# A nanobody on the helical face of an RxLR effector

The surface this nanobody covers is made of two helical stretches and a short loop, with aromatic, aliphatic and charged side chains lying close together. It belongs to an RxLR effector protein from the Patescibacteria group, and the sequence may represent just one domain. All structures and binding effects here are computed, and none has been tested experimentally.

Target sequence: MKLGDFARKHKTLFWSTNAYDQLDERAVVEAVLNYGDWETVKELFSIIGIKRTAEVFREWTRPELSRTNYYPKITHYFRLYFDRYAH

Starting nanobody: QVQLVESGGGSVQAGGSLRLSCAASGYISSDFSTGWFRQAPGKEREGVAALSWSRGKTYYADSVKGRFTVSLDNAKNTVYLQMNSLKPEDTALYYCAAVDLGGYFPPLPEIMDYWGQGTQVTVSA

Folding the sequences together gives this model.
């Protein structure tokens, strides 16, 4: 399944666009981790892999960034989750 | 501030059932989630089941799916864990825990804001 097909299936997470095939991986990961339920998160892992999801998440939650698009508790949760399961 | 009190633990034969309760008191937010954890001797504490109070979404560890059911009695601010078809492997100290972060599962011990003191479940072969 391509990311555009995944975004189309979960369009409530991508309310700001109908151009699902133009969504990049960063935008998809941000929406799913911030707003998706656990089943949606697992589906994302099956498409791009847990390691790749963690890489994207870590890149855009680096402490050096002046701002992030992730909610603070979401950041805290997924840092712990990926440290445990996605070395 | 929230307090959690577990009850309902005990001893049962394999194949039997128990129902655990987790009564919550204090300020309960709209994003409140309750998780059940267990810890057997010599093992790490593991998440077993969880429930989002506002969304009604549930989580179950693979080892308990189909056997355990988590539910909420909103009027009593109490979460239940119905444990059926119990196995000796389910023997553990069971903890109720809660976090003001709805919908994120599996539950991780490090994210929980509130903990109960635990209730023992012992399943005999």
């Amino acid at each position: 399944m391509k990311l555009g097909d995944f975004a189309r299936k979960h369009k409530t997470l991508f309310w700001s666009t109908n151009a699902y095939d133009q969504l990049d991986e960063r935008a998809v990961v941000e929406a799913v981790l911030n707003y998706g339920d656990w089943e949606t998160v697992k589906e994302l892992f099956s498409i791009i892999g847990i390691k790749r999801t963690a890489e994207v998440f870590r890149e855009w939650t680096r402490p050096e960034l002046s701002r992030t698009n992730y909610y603070p508790k979401i950041t805290h949760y997924f840092r712990l989750y990926f440290d445990r399961y996605a070395h | 501030q929230v307090q959690l009190v577990e009850s309902g633990g005990g001893s049962v034969q394999a194949g039997g059932s128990l129902r655990l309760s987790c009564a919550a008191s204090g300020y309960i937010s709209s994003d409140f989630s309750t998780g059940w954890f267990r810890q057997a001797p010599g093992k790490e504490r593991e998440g077993v089941a969880a429930l989002s109070w506002s969304r009604g979404k549930t989580y179950y560890a693979d080892s308990v799916k189909g056997r355990f059911t988590v539910s909420l009695d909103n009027a009593k601010n109490t979460v239940y864990l119905q444990m059926n078809s119990l196995k000796p492997e389910d023997t553990a100290l069971y903890y109720c825990a809660a976090v003001d972060l709805g919908g994120y599962f599996p539950p991780l011990p490090e994210i929980m804001d509130y903990w109960g003191q635990g209730t023992q479940v012992t399943v005999s072969a």

Residues are numbered sequentially along each chain, without an antibody numbering scheme. At the start, the binder's CDR3 loop lies across the target's Trp38 and the stretch from Lys73 to Arg84, while Lys57 in CDR2 pairs with the target's Asp37. Each step makes replacements in the best design so far.

## CDR3 around the target's Lys73 and Tyr77

The first step combines L101F and G103R, and the predicted interaction gains strength over the starting design. The binder's Leu101 touches only the target's Lys73, whereas the broader phenylalanine also reaches Ile74 and Tyr77. Arginine replaces a glycine with no lasting contact, lying against the target's Tyr35 and hydrogen bonding to the backbone of Asn34 and Gly36. Either replacement could be responsible, and both are kept.

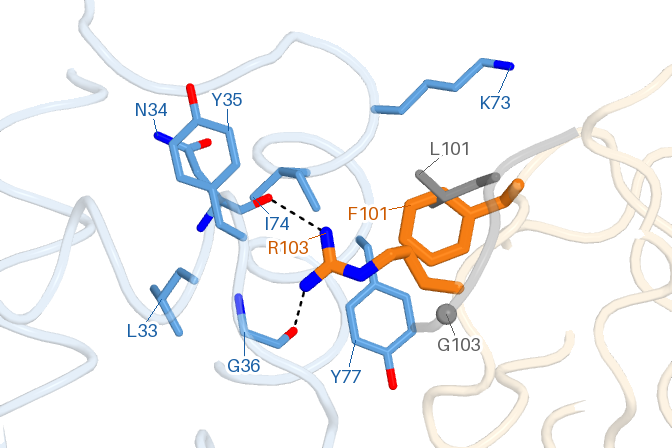
G103R and L101F near the target's Asn34, Tyr35, Gly36, Lys73, Ile74 and Tyr77, with old side chains gray, new ones orange and target residues blue. Throughout, dashed lines are the polar contacts of just the one model drawn; the discussion ignores those that don't recur across predictions.

Next come D31N and I111F, and this variant is predicted to bind far better. In CDR1, residue 31 goes from grazing the target's Lys73 to making no stable contact. In CDR3, Ile111 rests on the target's Tyr77 and Leu80, and phenylalanine extends that coverage to Lys73 and His76. The binder's Asp113 also pairs with Lys73, and its Tyr104 hydrogen bonds to the backbone of the target's Trp38. The larger ring is a plausible cause, though it is not tested alone. Both replacements carry forward.

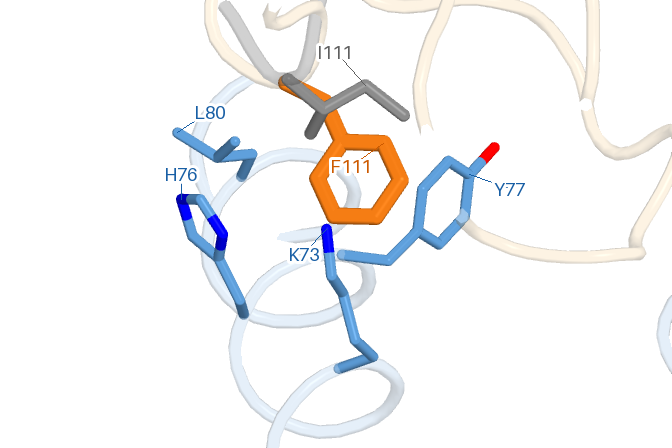
I111F beside the target's Lys73, His76, Tyr77 and Leu80.

## The target's Trp38 and Arg84

With F105Y and E110D, the modeled hold is neither firmer nor looser than that of the best design so far. Tyrosine keeps the binder's Phe105 contacts with the target's Trp38, Tyr77 and Phe78, adding contact with Asp37 and a hydrogen bond to the Gly36 backbone. The shorter Asp110 loses its salt bridge to the target's Arg84, which pairs with the binder's Glu44 instead. Neither replacement is kept.

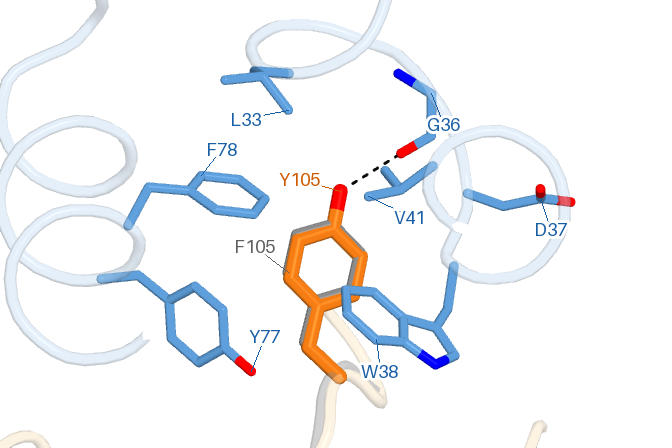
F105Y among the target's Gly36, Asp37, Trp38, Tyr77 and Phe78.

With D100W and E110Y in place, the binder is expected to underperform the best design so far. Residue 100 bonds to the target's Lys73 through its backbone, so tryptophan adds nothing there. Tyr110 still touches the target's Leu80 but cannot form a salt bridge with Arg84. Losing two acids near positive target residues may matter, although their effects cannot be separated.

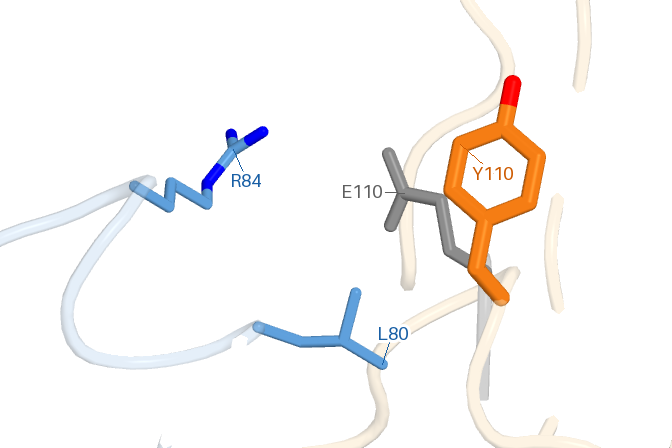
E110Y next to the target's Leu80 and Arg84.

P106N gives a predicted interaction that loses strength. Like the binder's proline, asparagine touches the target's Trp38 and makes a backbone hydrogen bond to Tyr77. The differences lie nearby: the binder's Asp100 and Tyr104 lose hydrogen bonds and Phe101 leaves the target's Tyr77, while Arg103 and Phe105 gain contacts. Proline restricts the backbone, so it may be holding CDR3 in a useful shape.

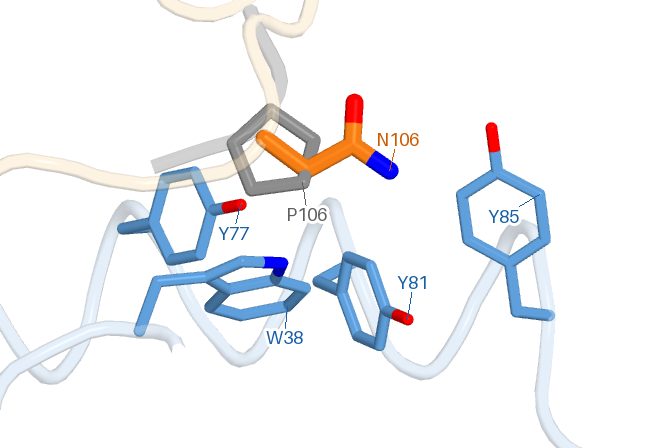
P106N near the target's Trp38, Tyr77, Tyr81 and Tyr85.

The variant carrying F32L and F105Y is predicted to bind about as well as the best design so far. Residue 32, in CDR1, has no lasting target contact either way. The binder's Tyr105 again keeps the aromatic packing and bonds to the target's Gly36 backbone. Its hydroxyl may only recoup the cost of leaving water, and the design stays unchanged.

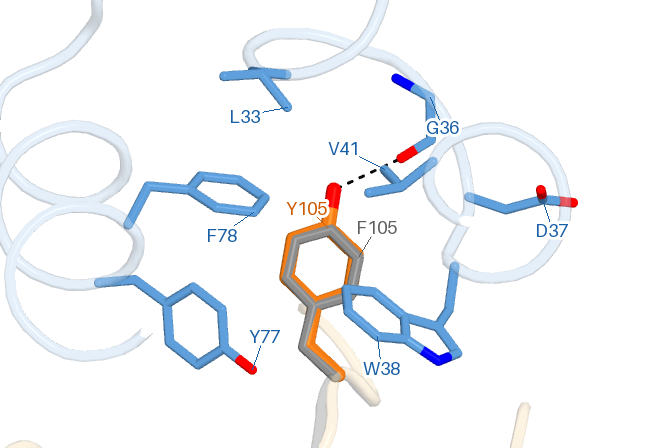
F105Y with the target's Gly36, Trp38, Tyr77 and Phe78.

P106T leaves the computed hold looser. Threonine preserves proline's contacts and even adds the target's Tyr81. Yet the binder's Phe101 again leaves the target's Tyr77, and Tyr104 loses its hydrogen bond. Similar shifts with two different substitutes suggest that proline matters for loop shape.

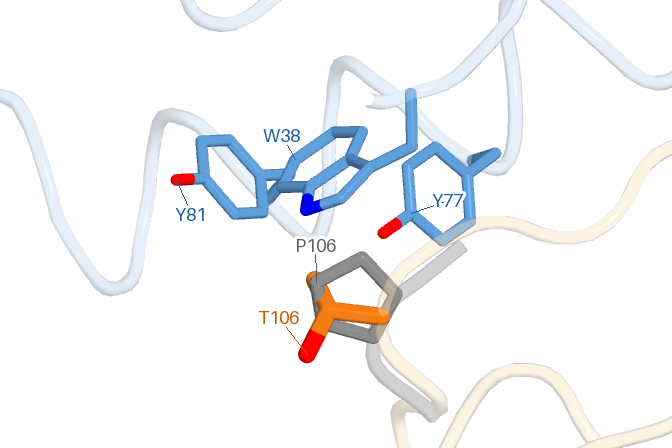
P106T beside the target's Trp38, Tyr77 and Tyr81.

## The hydrophobic center and its edges

With F101L and L108V, the binder appears in the model to fall far behind the best design so far. Leu101 retains the target's Lys73 but gives up Ile74 and Tyr77. Val108 keeps the target's Tyr77 and Tyr81 but no longer reaches Leu80. Both side chains remain hydrophobic, so the likely problem is that they cover less surface.

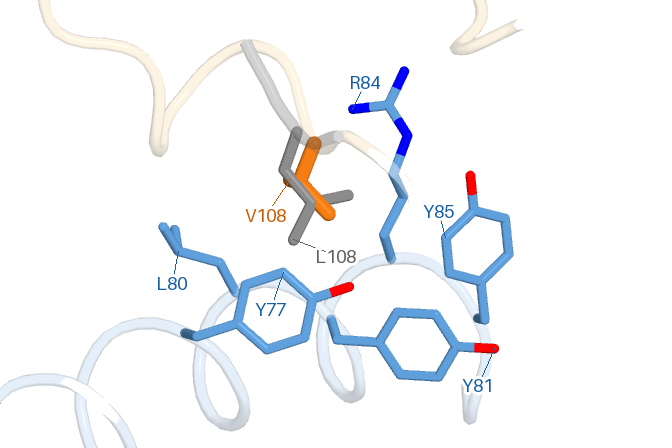
L108V against the target's Tyr77, Leu80 and Tyr81.

F105G alone weakens the predicted interaction. The binder loses the ring that sits against the target's Trp38, Tyr77 and Phe78, leaving only a backbone hydrogen bond to Tyr77. Its Tyr104 also comes away from Trp38, and its Phe111 from Lys73. The ring probably both fills this aromatic patch and steadies the loop.

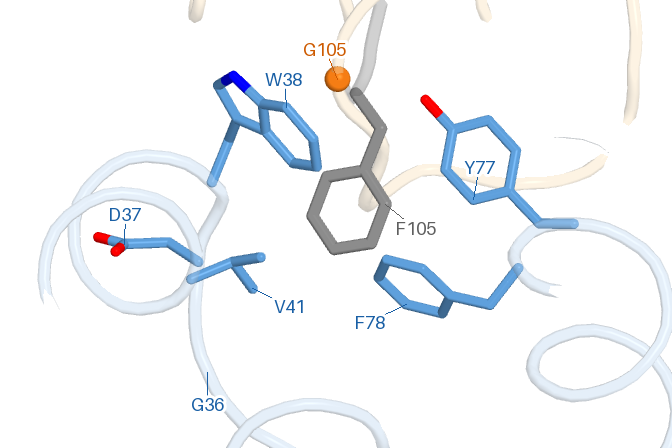
F105G near the target's Trp38, Tyr77 and Phe78.

Y104R and P109N together make a variant expected to bind worse. The binder's Tyr104 lies on the target's Asp37 and Trp38, but arginine only brushes Trp38 and forms no salt bridge with the nearby acid. Residue 109 loses a faint contact with the target's Arg84, as Glu110 loses its salt bridge there. Either the arginine or the removal of a loop proline could be to blame.

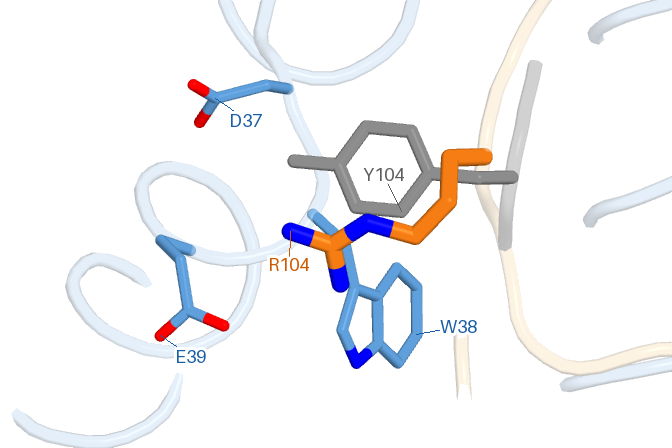
Y104R beside the target's Asp37, Trp38 and Glu39.

Combining F105G with F111V makes the modeled hold much looser. Gly105 hardly meets the target, and Val111 keeps the target's His76 and Tyr77 while losing Lys73 and Leu80. The drop exceeds that of F105G alone, suggesting that the large side chain at 111 makes its own contribution.

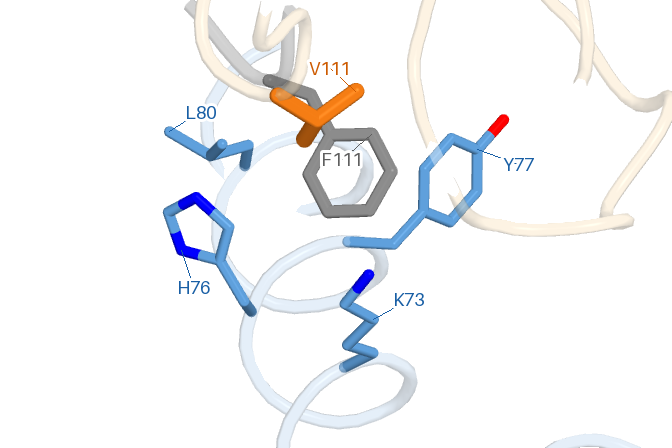
F111V facing the target's Lys73, His76, Tyr77 and Leu80.

With F105W and F111L, the binder is predicted to underperform by a wide margin. Tryptophan keeps the old ring's contacts and adds the target's Ile74. Leu111 falls short of the target's Lys73, which also loses its salt bridge with the binder's Asp113. Tryptophan may be too bulky or leucine too short, and the pair does not reveal which.

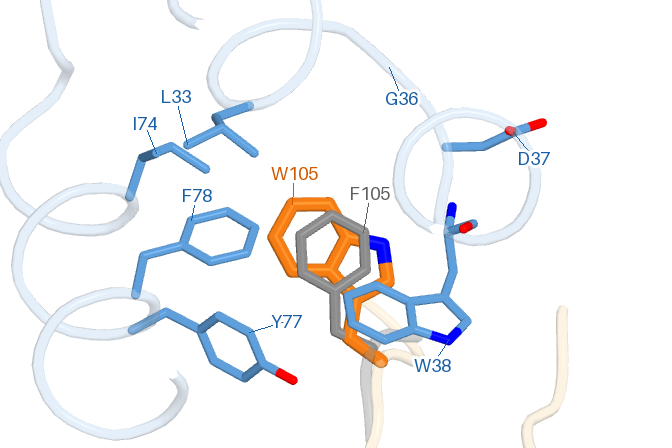
F105W among the target's Trp38, Ile74, Tyr77 and Phe78.

## CDR2 and CDR3 beside the target's Trp38

With Y104A, the computed interaction gains strength over the best design so far. Alanine gives up the tyrosine's packing on the target's Asp37 and Trp38, along with its hydrogen bond to the Trp38 backbone. Meanwhile, Tyr59 in the binder's CDR2 settles against Trp38. A small residue may make room for this arrangement, which the long arginine tried earlier does not produce. Y104A is carried forward.

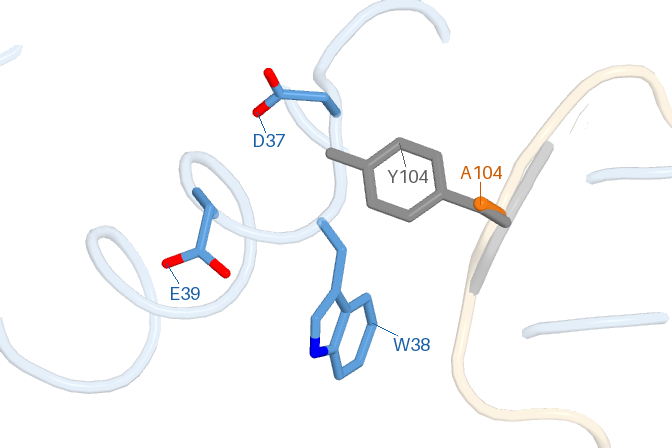
Y104A next to the target's Asp37, Trp38 and Glu39.

The Y59N and F111G variant is predicted to bind worse. The binder's Asn59 only skims the target's Trp38, and Gly111 loses nearly all the packing from Lys73 to Leu80. The binder's Arg55 also takes over from Lys57 in pairing with the target's Asp37. Two aromatic contacts disappear together, so neither can take all the blame.

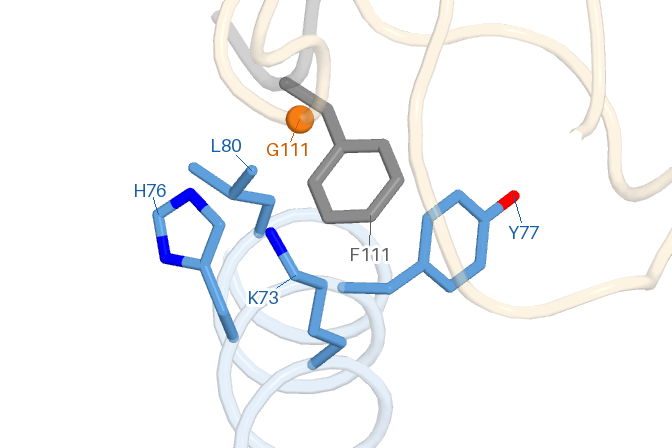
F111G opposite the target's Lys73, His76, Tyr77 and Leu80.

## Charges and packing along CDR3

D113K leaves the predicted hold about as firm as before. The binder's salt bridge with the target's Lys73 disappears, and the new lysine makes no stable contact. Tolerance of a charge reversal suggests that this pair contributes little, perhaps because water competes for both partners. Asp113 stays.

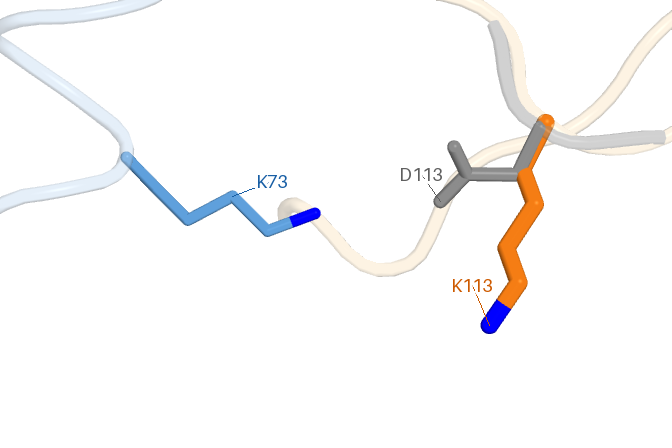
D113K near the target's Lys73.

With R103I and F105G, the binder appears in the model to trail the best design so far. Isoleucine cannot make arginine's side-chain hydrogen bonds to the backbone of the target's Asn34 and Gly36, and it loses Tyr35 too. Gly105 again vacates the aromatic patch. Since F105G is unfavorable alone in an earlier design, the value of Arg103 remains uncertain.

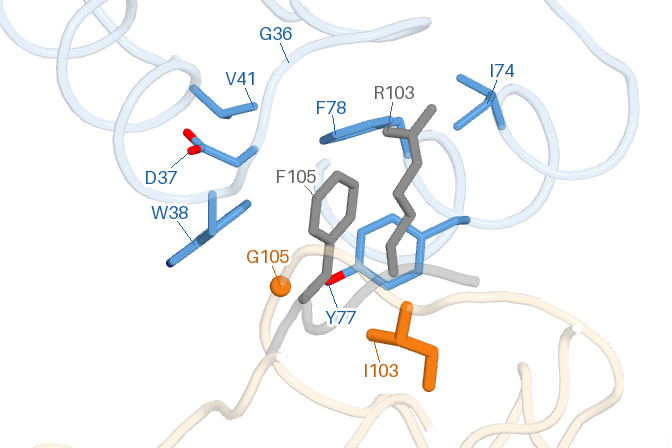
F105G and R103I near the target's Gly36, Trp38, Ile74, Tyr77 and Phe78.

F111M with D113G keeps the strength of the predicted interaction. Methionine reaches the same target residues as phenylalanine: Lys73, His76, Tyr77 and Leu80. Gly113 drops its salt bridge, but the binder's Asp100 pairs with Lys73 instead. This suggests that reach matters more than aromaticity at 111. Neither replacement is adopted.

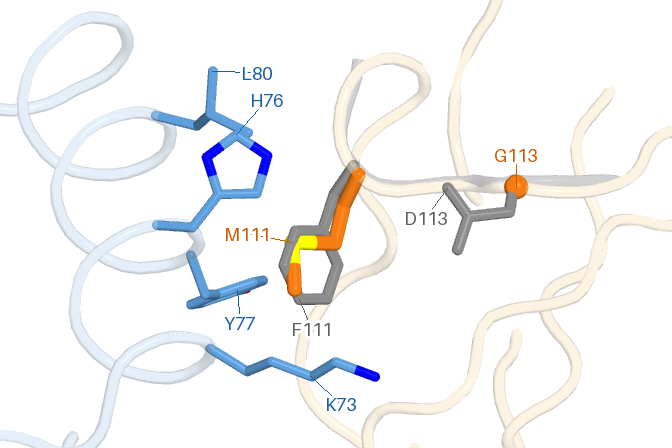
F111M and D113G beside the target's Lys73, His76, Tyr77 and Leu80.

E110D on its own is expected to bind about as well. The binder's shorter acid still touches the target's Leu80 but loses the salt bridge to Arg84, while Pro106 picks up the target's Tyr81. This ion pair also seems dispensable, at least while the negative charge remains. Glu110 is retained.

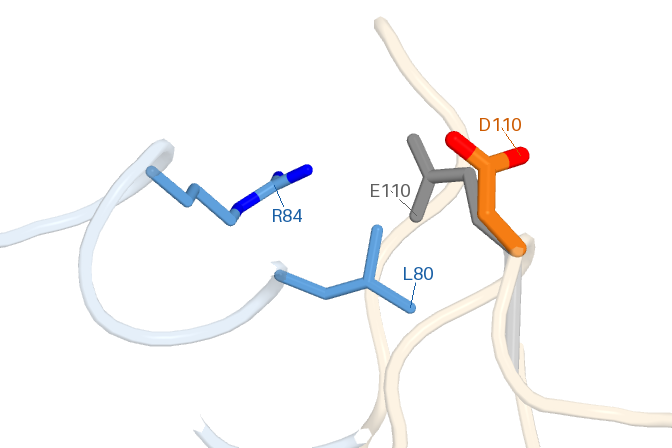
E110D by the target's Leu80 and Arg84.

With F101H and F105L, the modeled hold is looser. The more polar His101 touches only the target's Lys73, losing Ile74 and Tyr77 just as leucine does. Leu105 keeps the target's Trp38, Tyr77 and Phe78 but loses Asp37, and the binder's Glu110 parts from Arg84. Thinner hydrophobic coverage is a likely cause, though neither replacement is isolated.

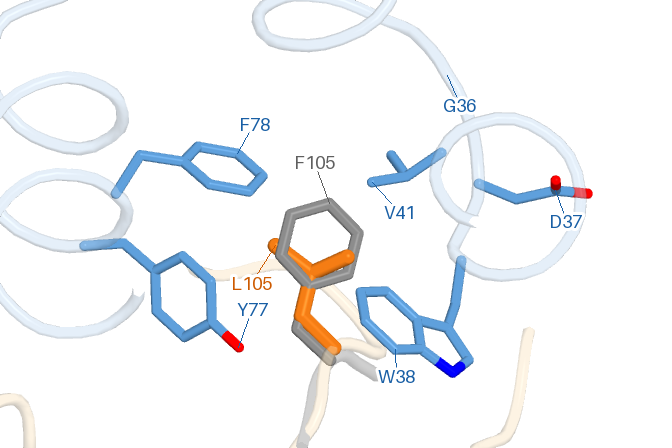
F105L among the target's Asp37, Trp38, Tyr77 and Phe78.

## What this surface asks of a binder

The best design overall carries D31N, L101F, G103R, Y104A and I111F. It is predicted to bind far better than the starting nanobody, and its interface is modeled with confidence.

Final nanobody: QVQLVESGGGSVQAGGSLRLSCAASGYISSNFSTGWFRQAPGKEREGVAALSWSRGKTYYADSVKGRFTVSLDNAKNTVYLQMNSLKPEDTALYYCAAVDFGRAFPPLPEFMDYWGQGTQVTVSA

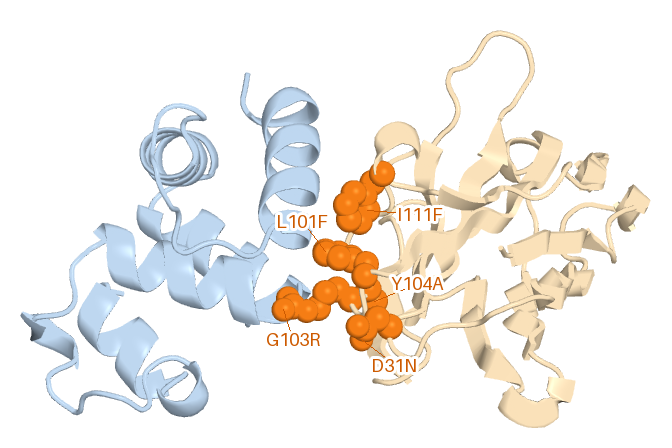
The whole final complex, with the target pale blue, the binder pale orange and the side chains that differ from the start as orange spheres.

The predictions favor broad hydrophobic coverage around the target's Tyr77. On the binder, that means phenylalanine at 101, phenylalanine or tyrosine at 105, leucine at 108, and a residue at 111 that spans the target's Lys73 to Leu80, such as phenylalanine or methionine. They also favor proline at 106 and a small alanine at 104, with Tyr59 resting on the target's Trp38. The binder's Arg103 suits the exposed backbone around the target's Gly36, although its separate contribution is unknown.

The salt bridges from binder positions 110 and 113 appear to matter less, and an added hydrogen bond does not guarantee a predicted gain. The changes to avoid, judging by these models, are shrinking the central hydrophobic side chains, replacing Pro106, and pairing tryptophan at 105 with leucine at 111.